User: The target is a ParB-like nuclease domain from Pseudomonadota. Where does this nanobody sit on it?

Target: MIKPMITQIFQSVGATLNPESPPLISCQKHLDMNVVRNKMAHFQVFVVRVHDVELRGKRYWLVVDGHHNLAAALLSGKPIKWKEPPRKYQNIMKKYTASELEHFLIQNVTDSPHFYVATGRTVMELL

Starting nanobody: QVQLQESGGGLVQPGGSLRLSCAASGTIIRLSVMGWYRQAPGKERELVASILNEAITAYAESVEGRFTISRDNVKNTLYLQMNSLKPEDTAMYYCRDNIRGSWGQGTQVTVSS

Co-folded model of the target and the binder:
């Protein structure tokens, strides 16, 4: 389920990585560095879209869009504008029950198992 | 209580080389995104180089090909190898943990005849 309060997140990476915030996770490790460097040169604020979701009893912010923006922000130290998932993604996710959504998100990774963005470590409970 | 201590700055002639070090405590640099920044007098602080991991680094256009960022995860130390130094590289150089927003105190690099 996508929570409305994600739409108000205009925080630095440090605020998102606060122990009181849900952990930021991703399943896409491979990046086109030409794209990342271009973004670093042309933008001062980077949009990253996250799905605020509970998976196997624990709440996460799962990166669903803006992986290159996230890398550009991290590498440059510039701020991130956190937003809710794209409308297309939201419409697709509405078609699942909570159990089906959980299964789908755990199984459907891009190019790596889920990992914590802050540490790079695999989210073992989601394997 | 992240502490970052830079060293290795100094006076060097144009074309020379220096290696900057940033010793870190209170953070594990292998698990963070680390960067080198510089600030010349009267100018804004600018990114010089950053490292997410050994495969993902970024450099300012003005230093690409001359500077190399690296790290020693055993010593928990970040490095900046600076080759072919130019007078315009003269600045105070700072180490930063971009995840936590912590800065070192800086080390001066002066490139002059």
């Amino acid at each position: 389920m996508i929570k409305p309060m994600i739409t108000q997140i205009f925080q630095s990476v440090g605020a998102t990585l606060n122990p009181e915030s849900p952990p930021l996770i991703s399943c896409q490790k491979h990046l086109d560095m030409n794209v990342v460097r271009n973004k670093m040169a042309h933008f001062q604020v980077f949009v990253v879209r996250v799905h605020d979701v509970e998976l196997r009893g624990k709440r996460y912010w799962l990166v669903v869009d803006g992986h290159h923006n996230l890398a550009a922000a991290l590498l440059s130290g510039k701020p991130i504008k956190w937003k809710e998932p794209p409308r297309k993604y939201q419409n697709i996710m509405k078609k699942y029950t909570a159990s089906e959504l959980e299964h789908f998100l755990i199984q459907n990774v891009t190019d790596s198992p889920h990992f914590y963005v802050a540490t790079g470590r695999t989210v073992m409970e989601l394997l | 209580q992240v502490q970052l201590q830079e060293s290795g700055g100094g006076l060097v002639q144009p074309g020379g080389s220096l290696r900057l070090s940033c010793a870190a405590s209170g953070t594990i640099i292998r698990l963070s995104v680390m960067g080198w920044y510089r600030q010349a007098p009267g100018k804004e602080r600018e990114l010089v180089a950053s490292i997410l991991n050994e495969a993902i680094t970024a450099y300012a256009e003005s230093v690409e090909g001359r500077f190399t960022i690296s790290r020693d995860n055993v010593k928990n130390t970040l490095y900046l190898q600076m080759n072919s130094l130019k007078p315009e590289d003269t600045a105070m150089y700072y180490c930063r943990d971009n995840i936590r927003g912590s800065w070192g105190q800086g080390t001066q690099v002066t490139v002059s005849s």

Expert: The site combines helical target residues, including Met33, Met40, Leu74 and Leu75, with loops around Leu17 and Arg121. Numbering is sequential along each chain, not an antibody scheme. All structures and binding effects here come from computation, not experiment.

User: What does changing binder Leu31 to Glu and Ala58 to Val do?

Expert: Leu31, in CDR1, rests on target Thr119, and Ala58, in CDR2, on target Met40. The variant ranks better and becomes the reference, the design that further changes build on. The pose shifts: Glu31 adds a salt bridge to target Arg121, while binder Val58 and Leu52 reach target Leu75. Charge pairing, hydrophobic packing or both may help.

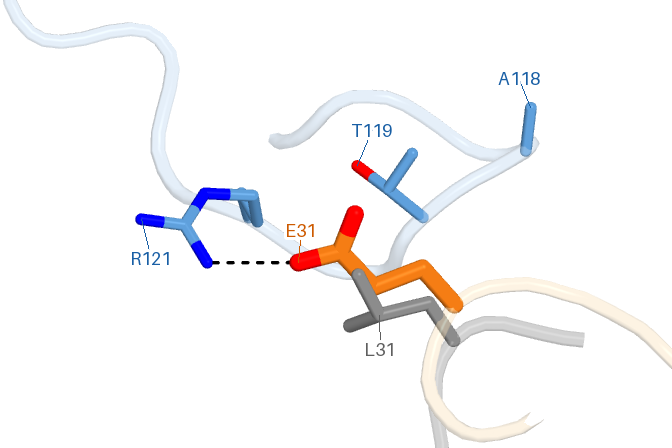
Leu31 to Glu, old side chain gray and new orange, with target Ala118, Thr119 and Arg121 in blue. These views use one predicted model apiece and draw its polar contacts as dashes; the text counts only contacts that most of the models share.

User: And Val33 to His with Arg100 to Glu?

Expert: Val33 lies against target Leu74 and Leu75; Arg100, in CDR3, grazes target Ala15. Computed binding goes down sharply, and no reliable pose emerges. Histidine may be too large and polar for those leucines, though the charge reversal could also matter.

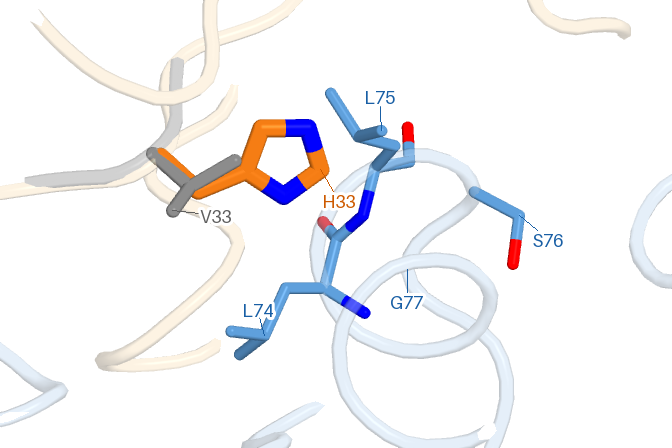
Val33 to His, overlaid on the earlier pose, near target Leu74 and Leu75.

User: What about Glu31 to Leu and Arg100 to Ile?

Expert: Glu31 contacts target Thr119 and Arg121, and Arg100 skims target Ala15. This ranks far worse. In a shifted pose, binder Leu31 makes a backbone hydrogen bond with target Gly14, and Ile100 has no stable partner. Either change could be responsible.

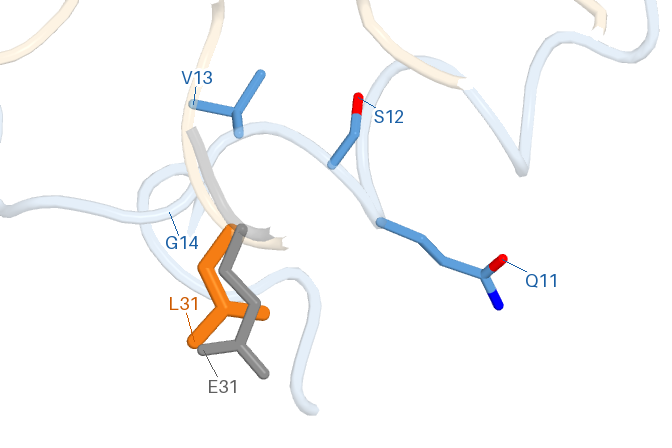
Glu31 to Leu, with the old binder overlaid on the new pose, near target Val13 and Gly14.

User: Ile56 to Tyr?

Expert: Ile56, in CDR2, touches target Met33 and Leu75. The change is predicted to stabilize the complex and is kept. Tyr56 lies against target Leu31 and Met33 and hydrogen-bonds to the target's Lys29 backbone, so a ring with a polar tip seems to suit this spot. Binder Leu52 gains target Ala71, while Glu31 loses its salt bridge.

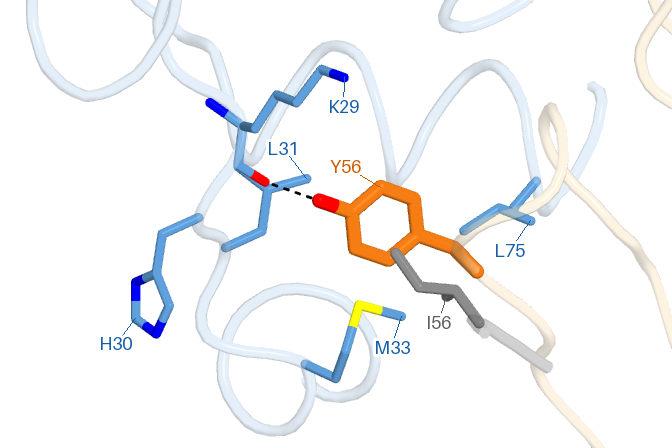
Ile56 to Tyr beside target Lys29, Leu31 and Met33.

User: How do Arg30 to Ser and Leu52 to Ile fare?

Expert: Arg30 sits near the similarly charged target Arg121, and Leu52 covers target Ala71 and Leu75. The pair ranks far worse. Ser30 only brushes the target, and Ile52 trades target Ala71 for Leu74. Isoleucine's branching may fit poorly, but the contacts don't explain so large a drop.

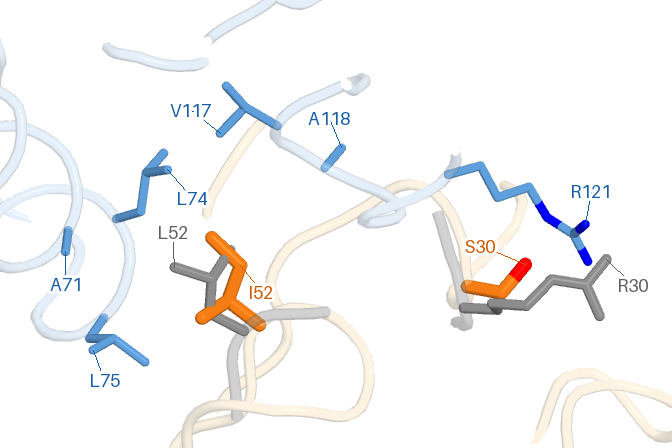
Leu52 to Ile and Arg30 to Ser, with target Ala71, Leu74, Leu75 and Arg121.

User: Suppose Leu52 and Tyr56 both change to Phe?

Expert: Leu52 meets target Ala71 and Leu75; Tyr56 meets target Lys29, Leu31 and Met33. Computed binding falls steeply. Phe52 contacts target Leu75, Val117 and Ala118, while Phe56 keeps only Met33. Extra bulk at 52 and the missing hydroxyl at 56 are both plausible causes.

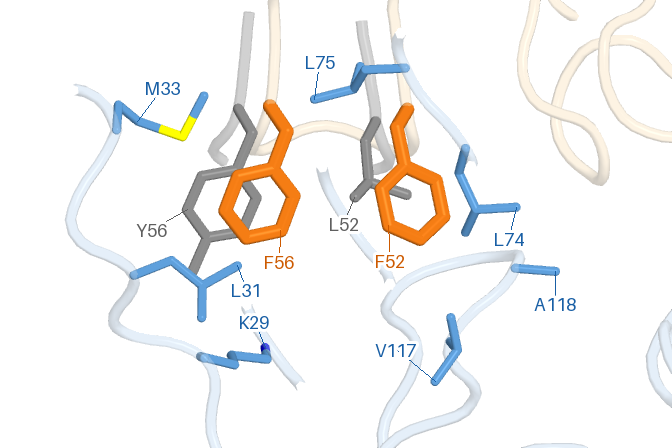
Tyr56 to Phe and Leu52 to Phe, with target Lys29, Met33, Leu75 and Val117.

User: Ser32 to Lys, Arg96 to Leu and Ile99 to Lys?

Expert: Ser32 grazes target Ala118. In CDR3, Arg96 hydrogen-bonds to the target's Gly77 backbone and Ile99 leans on target Leu17. The variant ranks far worse, with no dependable pose. Losing that bond or putting charge beside a leucine could be costly.

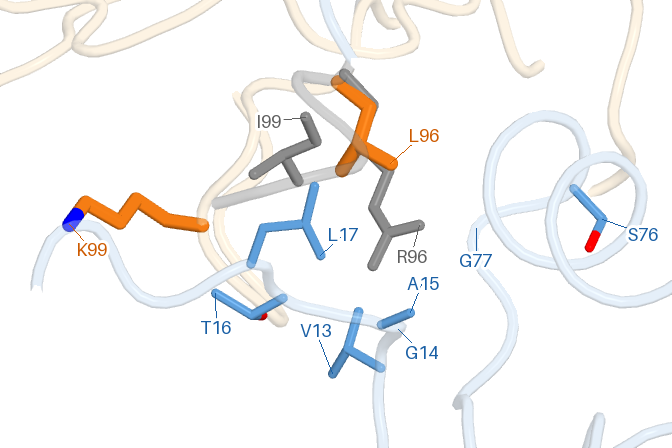
Ile99 to Lys and Arg96 to Leu, overlaid on the earlier pose, near target Leu17 and Gly77.

User: What of Leu52 to Trp, Asn53 to Thr and Arg100 to Tyr?

Expert: Leu52 touches target Ala71 and Leu75. Asn53 hydrogen-bonds to the target's Val117 backbone and contacts its Thr119 and Gly120, while Arg100 skims target Pro19. These changes are predicted to destabilize the complex greatly. The pose is uncertain, so crowding by tryptophan is only a guess.

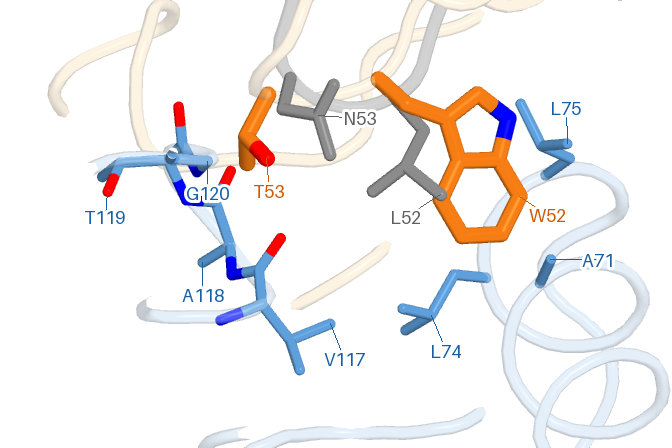
Leu52 to Trp and Asn53 to Thr, overlaid on the earlier pose, near target Ala71, Leu75 and Val117.

User: Ser50 to Leu with Arg96 to Thr?

Expert: Both hydrogen-bond to the target backbone, Ser50 at Leu75 and Arg96 at Gly77. Computed binding drops far below the reference, leaving no trustworthy pose. Leucine lacks a hydroxyl and threonine lacks arginine's reach, so both bonds are probably lost.

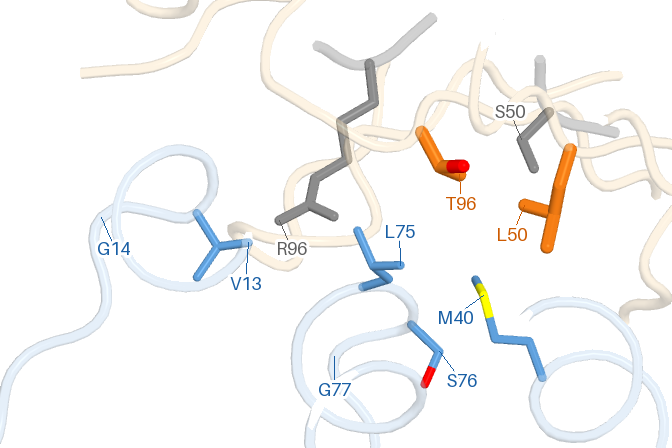
Arg96 to Thr and Ser50 to Leu, with target Leu75, Ser76 and Gly77.

User: And Leu52 to Glu, Tyr56 to Gly and Thr57 to Asn?

Expert: Leu52 rests on target Ala71 and Leu75, Tyr56 engages target Lys29, Leu31 and Met33, and Thr57 brushes that methionine. This ranks far worse and cannot be placed confidently. CDR2 likely gives up too much hydrophobic surface.

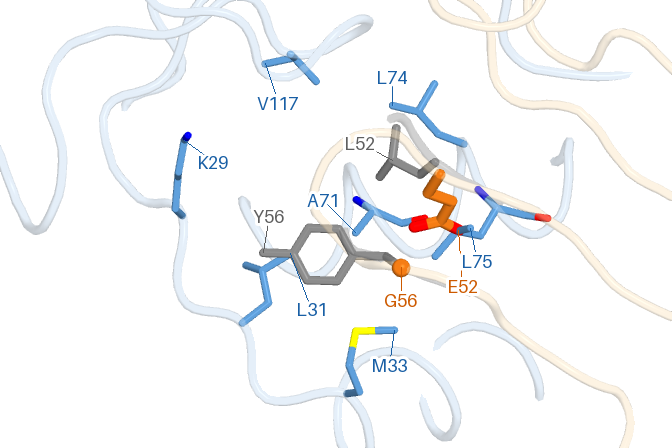
Leu52 to Glu and Tyr56 to Gly, overlaid on the earlier pose, near target Met33, Ala71 and Leu75.

User: Ser50 to Ile plus Asn53 to Tyr?

Expert: Ser50 and Asn53 bond to the backbones of target Leu75 and Val117, respectively. Strong destabilization is predicted, and the pose is unresolved. Larger side chains may not fit where these small polar ones approach the backbone.

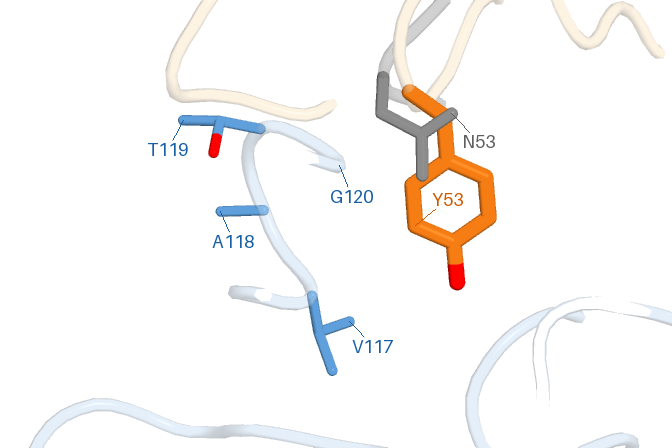
Asn53 to Tyr, overlaid on the earlier pose, near target Val117, Thr119 and Gly120.

User: What does Ser32 to Thr do alone?

Expert: Ser32 lightly touches target Ala118. Computed binding is about unchanged, so the reference keeps serine. Thr32 makes the same slight contact, suggesting its methyl adds little, although binder Ile99 gains a backbone hydrogen bond with target Thr16.

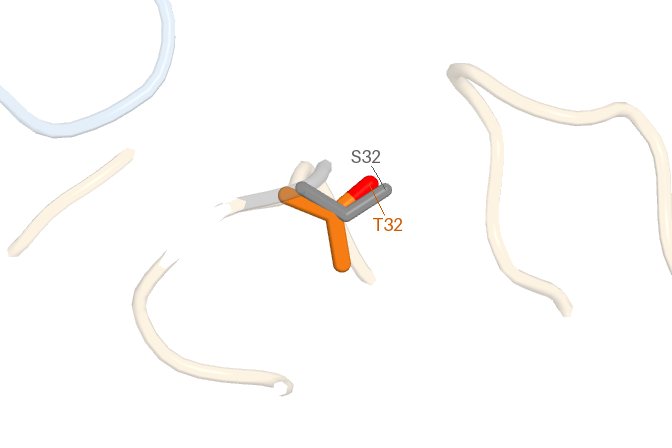
Ser32 to Thr, with no target residue close enough to draw.

User: How about Ser32 to Glu, Leu52 to Tyr and Tyr56 to Leu?

Expert: Ser32 skims target Ala118, Leu52 covers target Ala71 and Leu75, and Tyr56 meets target Lys29, Leu31 and Met33. Computed binding goes down sharply. Glu32 finds no lasting partner, Tyr52 only grazes target Leu75 and Val117, and Leu56 keeps just target Met33. Poorer CDR2 packing and the lost hydrogen bond may outweigh binder Arg30 no longer sitting near target Arg121.

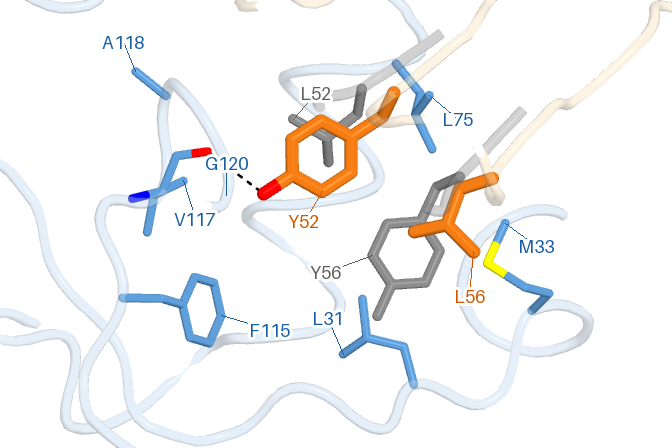
Leu52 to Tyr and Tyr56 to Leu, with target Leu31, Met33, Leu75 and Val117.

User: Ser32 to Gly and Thr57 to Asn?

Expert: Ser32 just reaches target Ala118, and Thr57 target Met33. The variant ranks worse. Both light contacts persist, and Asn57 also grazes target Arg37. Binder Glu31 regains its salt bridge, while Leu52 loses target Ala71. Glycine might loosen CDR1, but the contacts give no clear explanation.

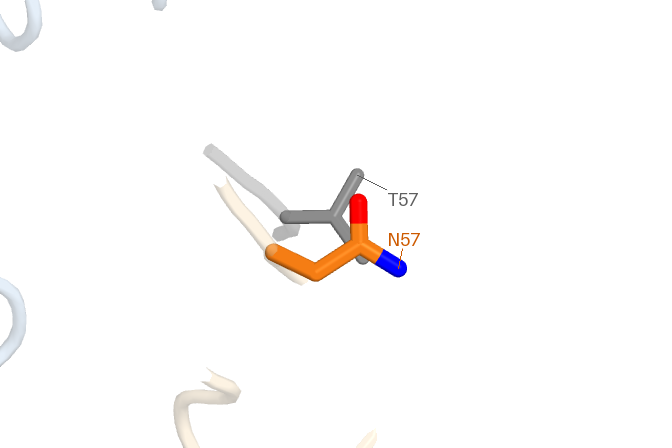
Thr57 to Asn, with no target residue close enough to draw.

User: And Arg30 to Glu, Glu54 to Asp and Thr57 to Ile?

Expert: Arg30 lies near target Arg121, Glu54 has no consistent target contact, and Thr57 brushes target Met33. The variant ranks better and becomes the reference. Glu30 forms a salt bridge with target Arg121, while contacts at 54 and 57 are unchanged and binder Leu52 loses target Ala71. Turning repulsion into attraction is a plausible reason, though no variant isolates it.

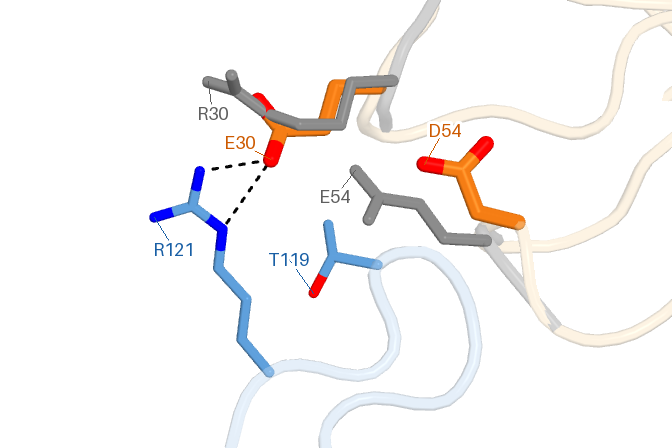
Arg30 to Glu and Glu54 to Asp, with target Thr119 and Arg121.

User: What about Glu31 to Val with Ile99 to Tyr?

Expert: Glu31 rests on target Thr119; Ile99 touches target Thr16 and Leu17, with a backbone hydrogen bond to the threonine. Computed binding goes up, and both changes are kept. Val31 only grazes target Ala118, while Tyr99 contacts target Val13, Gly14, Leu17, Leu74, Val117 and Ala118 and hydrogen-bonds to Thr16. Binder Ser32 gains bonds to the target backbone at Val117 and Ala118. Binder Asn53 lets go of target Val117 and Thr119, and Leu52 of target Leu74. The ring may fill a largely nonpolar pocket, though Val31 could also contribute.

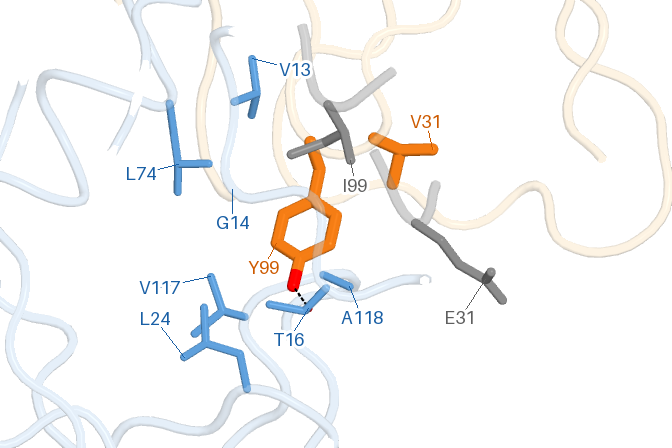
Ile99 to Tyr and Glu31 to Val, with target Val13, Thr16, Leu74 and Val117.

User: Which design ranks best overall?

Expert: That last variant, which ranks far better than the start and has a confidently predicted interface. It carries Glu30, Val31, Asp54, Tyr56, Ile57, Val58 and Tyr99.

Final nanobody: QVQLQESGGGLVQPGGSLRLSCAASGTIIEVSVMGWYRQAPGKERELVASILNDAYIVYAESVEGRFTISRDNVKNTLYLQMNSLKPEDTAMYYCRDNYRGSWGQGTQVTVSS

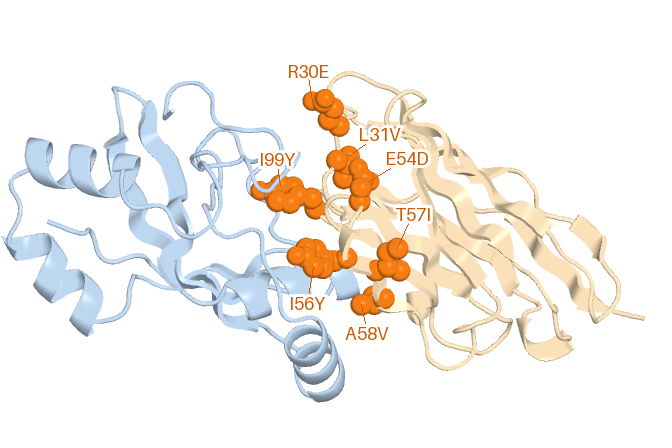
The final complex, target pale blue and binder pale orange, with side chains that differ from the start as orange spheres.

User: So what does this target want from a binder?

Expert: The predictions favor modest hydrophobic side chains, binder Val33, Leu52 and Val58, around target Leu74 and Leu75. Nearby, binder Tyr37, Ser50, Arg96 and Asn98 hydrogen-bond to the target backbone, as Ser32 does at target Val117 and Ala118. The predictions also favor tyrosines at binder positions 56 and 99, combining packing with hydrogen bonds, and an acidic residue at 30 facing target Arg121. They argue against bulk or charge at 52, larger side chains at 33 and 50, and giving up Tyr56 or Arg96, though each warning comes from variants with several changes.